# Editing a nanobody against a bacterial repeat protein

Our target is a bacterial WD40/YVTN/BNR-like repeat-containing protein, or possibly one domain of it. The site is made mostly of loops, where aromatic side chains sit among charged ones.

Here is the target: MEKDVLWTGSDDGLIHVSKDGGKNWENVTPPDAGKWMMWNCVDTDPFKKGTAYFAGTKYKLDDFAPYLYKTEDYGKTWKKIVTGIPAMHFTRAIRADKKRAGLLYAGTEYGMYISYDDGANWQSFQLNL

And here is the starting nanobody: EVQLAESGGGLVEPGGSLRLSCAASGRTANILFMGWGRQAPGKQRELVATIKSNGSTPYVDSVKGRFTISRDNAKNTVYLQMNSLKPEDTAVYYCNALEEYGDKTDDSSWGQGTQVTVSS

Modelled complex:
């Protein structure tokens, strides 16, 4: 949504942001994500400038944990937002709803999860259809 | 293109045992790992056990000490030995295999499932 703000996740586990339409890029990789993250998915928040969500996996390192990260300041700081997702349900996708602020969806290998509070808590999506 | 076939499910009393089998066929050379998930009525599918490439076998906490996953690589078959079964273990059990592709996207295959019912 935000003009000229672009995000990338690289195969080597780095996250970059550009604030000038791709002319300059800054490495903003979350320091606690560690090496070898496979960043599978990124989405931005249509309601909040500087906000992006990343989903990553480490299952090729035999680590099945979910990895979802949120920034609200163009990647200067990050919060890991996985509360409520089971410990072995690794995450492949994240999406911010375009019409309702704070509503997020996460796709895991073993099912879909929904958050109504901007990633602070997740619950199973199938139970609330 | 991996096909998975589960067998060994059934009805068992609490405290009983079952042994599930899952045979993989088709293009098996690209399988990174195999495992078992389950889906109880009204609940989302959960991972039960997997065999990682380093030989370790993580389990969901509720089955630790009761379930054992093993594999026969020559047959591309994984097994789940389920002992001390409880009513809360009632679910459809699914075998899965994660296949490596040469690009960024790996994909999972899941079997059709085998029903396990634990009831007195």
């Amino acid at each position: 949504m935000e003009k000229d703000v672009l995000w990338t996740g690289s195969d080597d586990g780095l996250i970059h942001v550009s604030k000038d339409g791709g002319k300059n890029w800054e490495n903003v990789t979350p320091p606690d994500a560690g090496k070898w993250m496979m960043w599978n998915c990124v989405d931005t928040d249509p309601f909040k400038k500087g906000t992006a969500y990343f989903a990553g996996t480490k299952y090729k390192l035999d680590d099945f944990a979910p990895y979802l990260y949120k920034t609200e300041d163009y990647g200067k700081t990050w919060k890991k937002i996985v509360t409520g997702i089971p410990a072995m349900h690794f995450t492949r996708a994240i999406r911010a709803d375009k019409k309702r602020a704070g509503l997020l969806y996460a796709g895991t290998e073993y099912g879909m999860y929904i958050s109504y509070d901007d990633g602070a808590n997740w619950q199973s999506f199938q139970l609330n259809l | 293109e991996v096909q998975l076939a589960e067998s060994g499910g059934g009805l068992v009393e609490p405290g009983g045992s079952l042994r599930l089998s899952c045979a993989a066929s088709g293009r098996t050379a690209n399988i990174l790992f195999m495992g078992w998930g389950r889906q109880a009525p009204g609940k989302q599918r959960e991972l039960v056990a997997t065999i990682k490439s380093n030989g370790s076998t993580p389990y969901v906490d509720s089955v630790k000490g009761r379930f054992t996953i093993s594999r026969d690589n020559a047959k591309n078959t994984v097994y789940l030995q389920m002992n001390s079964l409880k009513p809360e273990d009632t679910a459809v059990y699914y075998c899965n295999a994660l296949e490596e592709y040469g690009d960024k996207t790996d994909d999972s295959s899941w079997g059709q499932g085998t029903q396990v019912t634990v009831s007195s």

Residues are numbered sequentially along each chain, without an antibody scheme. Every structure and outcome we discuss is a computed prediction, plausible but untested by experiment. In each round, a script makes two edits to the best binder so far, which we call the reference.

## The CDR loops and the target's charged residues

Round 1 makes p.Asn54Ser in CDR2 and p.Glu99Tyr in CDR3. The binder's Asn54 rests against target Asp62, while its Glu99 has no lasting contact with the target.

Predicted affinity increases, and both edits pass into the reference. The smaller Ser54 only grazes target Asp62, and Tyr99 finds no steady partner, so the contacts do not explain the gain.

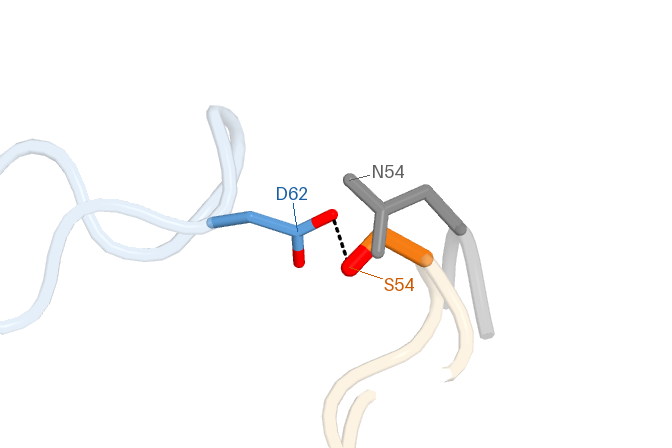
The edit p.Asn54Ser beside target Asp62, with the old side chain gray, the new one orange and target residues blue. In every panel, a dashed line is a polar contact in that particular model; the text counts only contacts that most of the models share.

Round 2 pairs p.Lys52Leu in CDR2 with p.Ser108Lys in CDR3. The binder's Lys52 lies against target Asp62 and Phe64, and its Ser108 hydrogen-bonds to target Glu109.

The pair is predicted to weaken binding greatly, and we drop it. No reliable pose emerges. Removing a positive charge beside an aspartate may be costly, as may lengthening a small hydrogen-bonding residue.

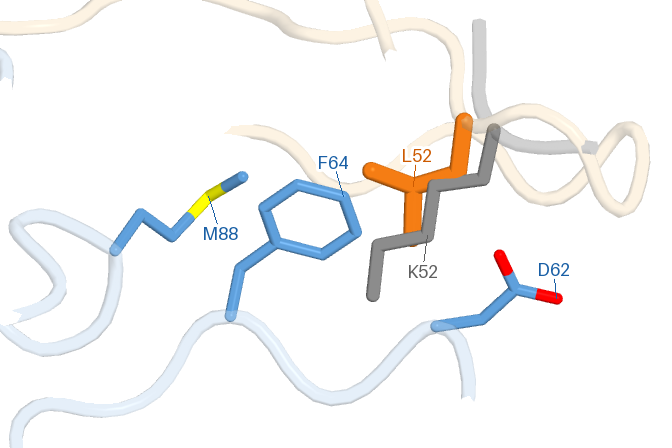
The edit p.Lys52Leu with target Asp62, Phe64 and Met88.

Round 3 stays within CDR3, with p.Asp106Glu and p.Ser108Trp. The binder's Asp106 touches and hydrogen-bonds to target Tyr59, forms a salt bridge with target Lys60, and makes a backbone hydrogen bond to target Arg92. Its Ser108 bonds to target Glu109.

This variant ranks far lower than the reference, and its placement is uncertain. Both side chains grow, so crowding is one possible cause.

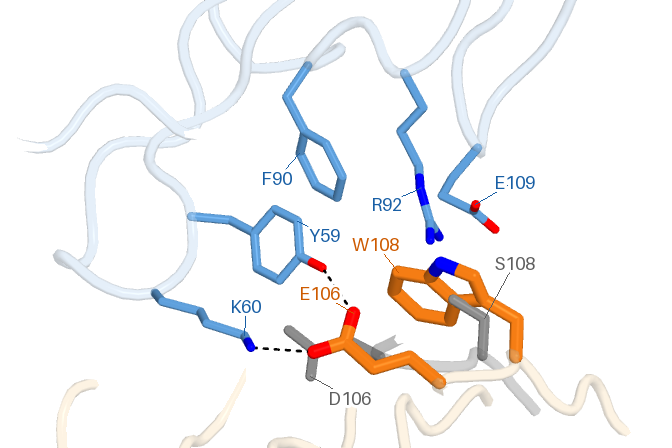
The edits p.Asp106Glu and p.Ser108Trp among target Tyr59, Lys60, Phe90, Arg92 and Glu109.

In round 4 we have p.Leu32Pro in CDR1 and p.Lys52Arg. The binder's Leu32 brushes target Tyr59 and Lys60, while its Lys52 meets target Asp62 and Phe64.

Predicted affinity is much lower, with no dependable structure to inspect. Arginine keeps the charge, so perhaps its broader tip fits poorly, or proline distorts CDR1.

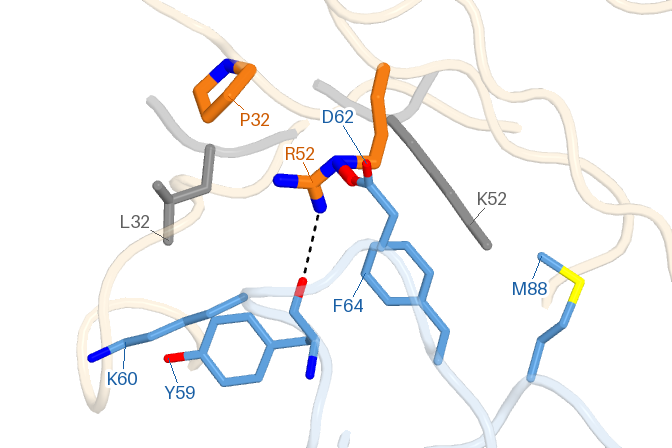
The edits p.Lys52Arg and p.Leu32Pro with target Tyr59, Lys60, Asp62, Phe64 and Met88.

Round 5 brings p.Ser54Arg and, at the base of CDR3, p.Asn96Val. Both old residues make only glancing contact, the serine with target Asp62 and the asparagine with target Glu109 and Tyr110.

We see a large decrease in predicted affinity. Arginine near an aspartate sounds attractive, but there is no trustworthy pose to show them pairing, and the light contacts at stake leave the loss unexplained.

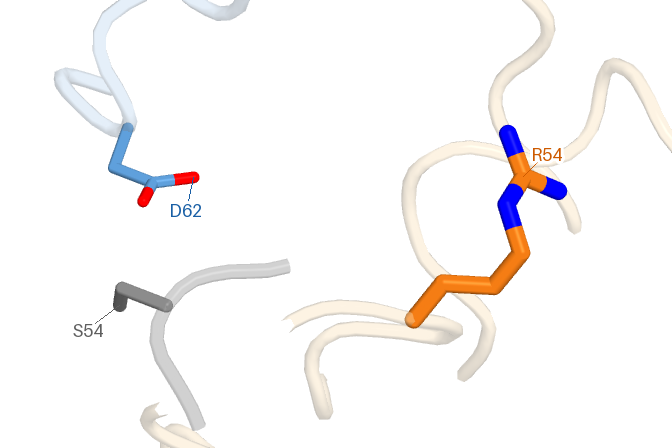
The edit p.Ser54Arg near target Asp62, with the variant laid onto the reference pose.

Round 6 combines p.Ser53Ile in CDR2 with p.Asp106Asn. In the reference, binder Ser53 has no steady partner, whereas binder Asp106 engages target Tyr59, Lys60 and Arg92.

The design ranks far lower and cannot be placed with confidence. Asparagine is still polar but cannot form the salt bridge, which may be a poor trade; isoleucine could also disturb CDR2.

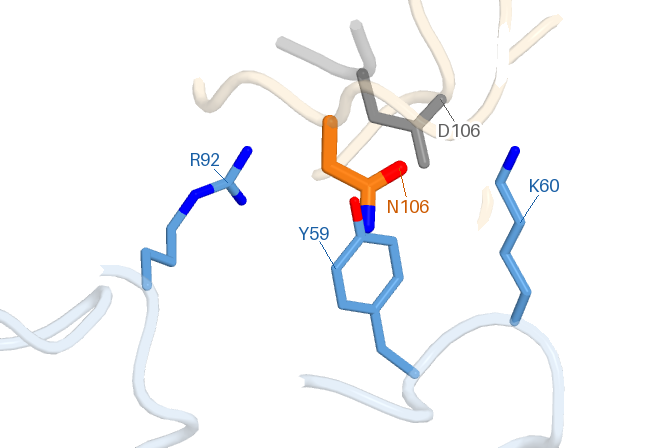
The edit p.Asp106Asn, overlaid on the reference pose, with target Tyr59, Lys60 and Arg92.

## Around the target's Phe64, Phe90 and Tyr59

Round 7 makes p.Lys52Tyr and p.Ser108Thr. These replace the lysine lying on target Asp62 and Phe64, and the serine bonded to target Glu109.

Together they are predicted to weaken binding severely, and the new contacts are unclear. Threonine retains a hydroxyl, so we might suspect the exchange of a flexible, charged lysine for a ring.

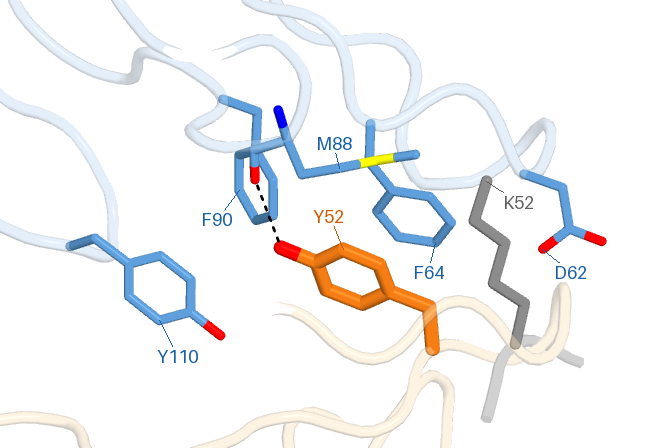
The edit p.Lys52Tyr with target Asp62, Phe64, Met88, Phe90 and Tyr110.

For round 8, take p.Phe33Val in CDR1 and p.Ser54Tyr. The binder's Phe33 nestles against target Phe64 and Phe90, and its Ser54 skims target Asp62.

Predicted affinity decreases sharply, and no convincing pose appears. Valine probably cannot fill the space of a ring in that aromatic cluster, though the bulky tyrosine may contribute.

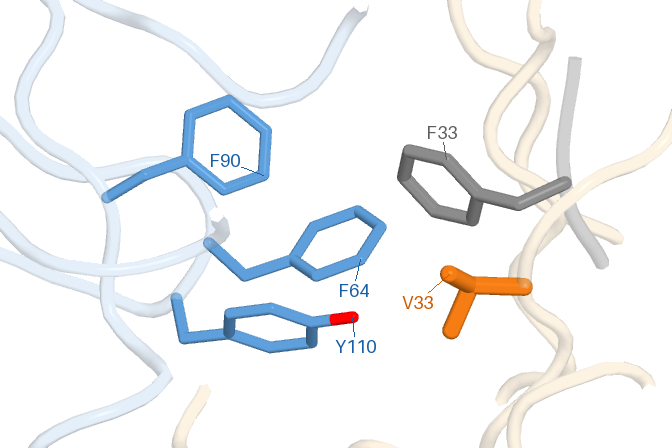
The edit p.Phe33Val facing target Phe64, Phe90 and Tyr110.

Round 9 changes CDR3 through p.Leu98Pro and p.Glu100His. The binder's Leu98 leans on target Tyr59, and its Glu100 forms a salt bridge with target Lys60.

This one ranks far below the reference, with its position unresolved. Histidine gives up the negative charge and proline constrains the backbone, and either could unsettle the loop.

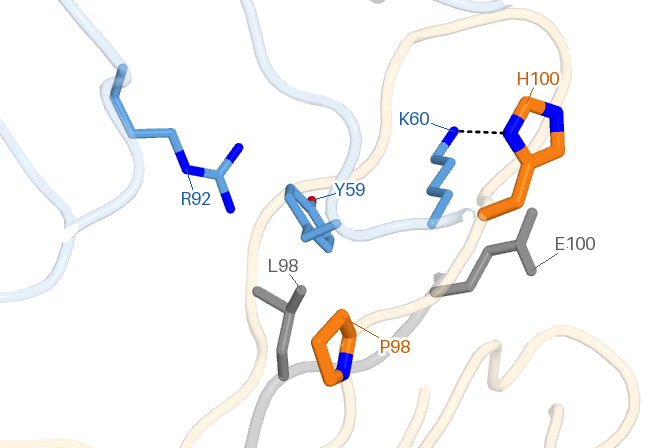
The edits p.Glu100His and p.Leu98Pro with target Tyr59, Lys60 and Arg92.

Round 10 joins p.Thr50Ile in CDR2 to p.Ser108Thr. The binder's Thr50 touches target Phe64, and its Ser108 has that hydrogen bond to target Glu109.

Predicted affinity is essentially unchanged, so the reference stands. The binder's Ile50 still meets target Phe64, its Thr108 keeps the bond while pressing against target Glu109, and its Phe33 now reaches target Tyr59. Both edits seem tolerated because they preserve the old contacts, which adds to our suspicion of the tyrosine in round 7.

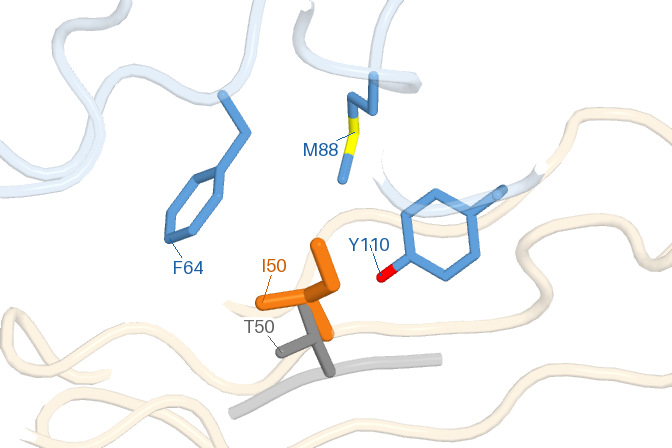
The edit p.Thr50Ile with target Phe64, Met88 and Tyr110.

Round 11 alters CDR1 with p.Ala29Phe and p.Leu32Ile. The alanine has no persistent contact, and the leucine only just reaches target Tyr59 and Lys60.

Here predicted affinity is lower, and the pose is in doubt. Such sparse contacts offer no explanation, although a change in loop shape is conceivable.

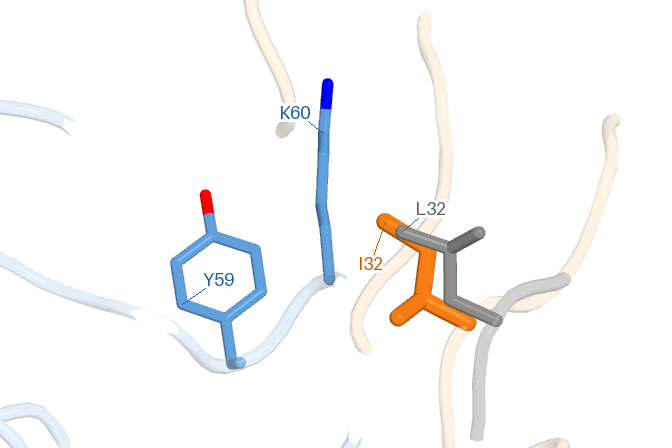
The edit p.Leu32Ile near target Tyr59 and Lys60.

Round 12 introduces p.Phe33Asn and, in CDR2, p.Pro58Val. The phenylalanine sits against target Phe64 and Phe90, while the proline lightly touches target Met88.

These edits are predicted to weaken binding. The binder's Val58 settles on target Phe64 and Met88, but its Asn33 scarcely reaches that phenylalanine. CDR3 gains contact with target Phe90 and backbone hydrogen bonds to target Tyr59 and Lys60. However, binder Glu100 and Asp106 lose their salt bridges to target Lys60, and the aspartate loses its hydrogen bond to target Tyr59. As in round 8, the missing ring may matter, though neither round isolates it.

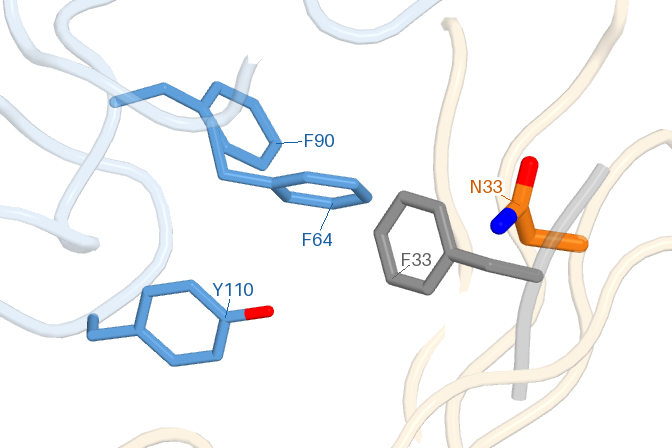
The edit p.Phe33Asn with target Phe64, Phe90 and Tyr110.

## CDR3 beside the target's Arg92 and Glu109

Round 13 makes p.Ser53His and p.Ser108His. The first serine has no stable contact, and the second hydrogen-bonds to target Glu109.

The result ranks much lower, without a credible pose. Lysine, tryptophan and histidine at binder position 108 have now all accompanied large losses, suggesting limited room, although each came with another edit.

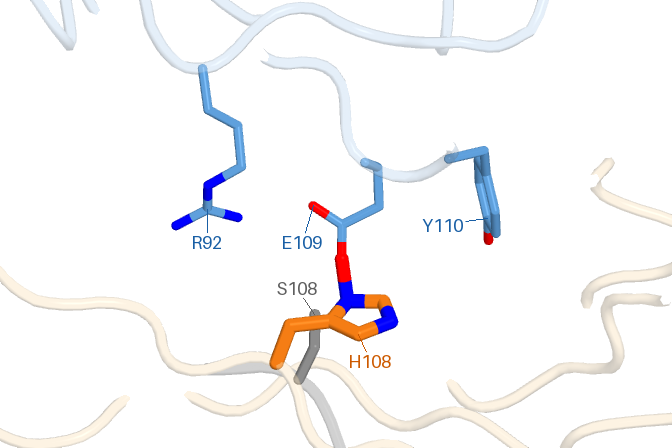
The edit p.Ser108His with target Arg92, Glu109 and Tyr110.

Round 14 couples p.Ser54Gly with p.Asp106Thr. The serine grazes target Asp62, and the aspartate holds its polar network with target Tyr59, Lys60 and Arg92.

Predicted affinity decreases, and we cannot read new contacts reliably. Threonine may surrender the salt bridge while offering little in return, and glycine may loosen CDR2.

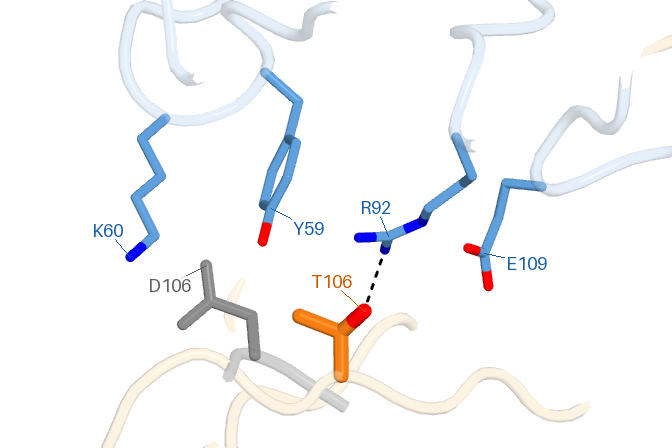
The edit p.Asp106Thr with target Tyr59, Lys60, Arg92 and Glu109.

Round 15 makes p.Tyr99Glu, restoring the starting residue, and p.Asp106Leu. The tyrosine has no steady partner, while the aspartate again brings its links to target Tyr59, Lys60 and Arg92.

The pair is predicted to strengthen binding greatly, and this variant becomes the reference. The pose shifts, and binder Leu106 lies against target Tyr59, Phe90, Arg92 and Glu109. The binder's Glu46 gains contact with target Pro86, its Thr50 reaches target Met88, and its Ser56 hydrogen-bonds to target Asp62. In exchange, binder Phe33, Lys52 and Leu98 lose their packing against target Phe90, Asp62 and Tyr59, respectively.

Leucine plausibly suits the rings and the carbon stems of the charged side chains here, offering a nonpolar surface that glutamate, asparagine and threonine cannot match. Still, the reversion comes with it, so we cannot credit leucine alone.

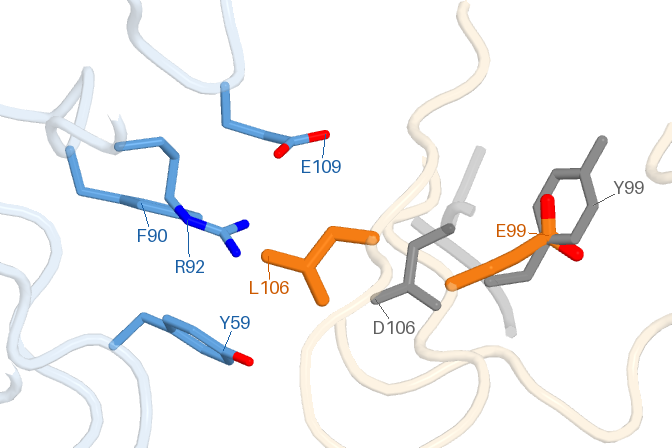
The edits p.Asp106Leu and p.Tyr99Glu with target Tyr59, Phe90, Arg92 and Glu109, the earlier binder laid onto the variant's pose.

## The interface as a whole

The best design overall is the one from round 15: EVQLAESGGGLVEPGGSLRLSCAASGRTANILFMGWGRQAPGKQRELVATIKSSGSTPYVDSVKGRFTISRDNAKNTVYLQMNSLKPEDTAVYYCNALEEYGDKTLDSSWGQGTQVTVSS

It differs from the start by p.Asn54Ser and p.Asp106Leu. Its predicted affinity is far higher, and its interface is modelled with confidence.

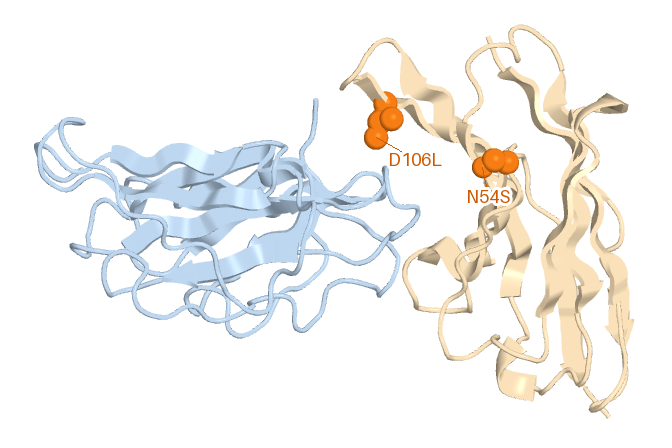
The whole final complex, target pale blue and binder pale orange, with the side chains from p.Asn54Ser and p.Asp106Leu as orange spheres.

So what does this target want? Bearing in mind that our edits come in pairs, the predictions favor nonpolar cover for its aromatic surface: leucine at binder position 106 against target Tyr59 and Phe90, a ring at 33 against target Phe64, and leucine at 98. Threonine or isoleucine seems acceptable at binder position 50. The framework takes part too, though no round tests it, with binder Leu47 and Trp110 on target Tyr110, and binder Gln44 hydrogen-bonded to target Tyr113.

Around that surface, the predictions favor complementary charges. The binder's Lys52 pairs with target Asp62, supported by binder Ser56, while its Glu100 and Asp103 pair with target Lys60. Small hydroxyl side chains appear to suit binder positions 53, 54 and 108.

They lean against bulky residues at those three positions, proline at 32 or 98, and replacing the binder's Lys52 or Phe33. At binder position 106, they prefer a sizeable hydrophobic side chain to any of the polar ones we have seen.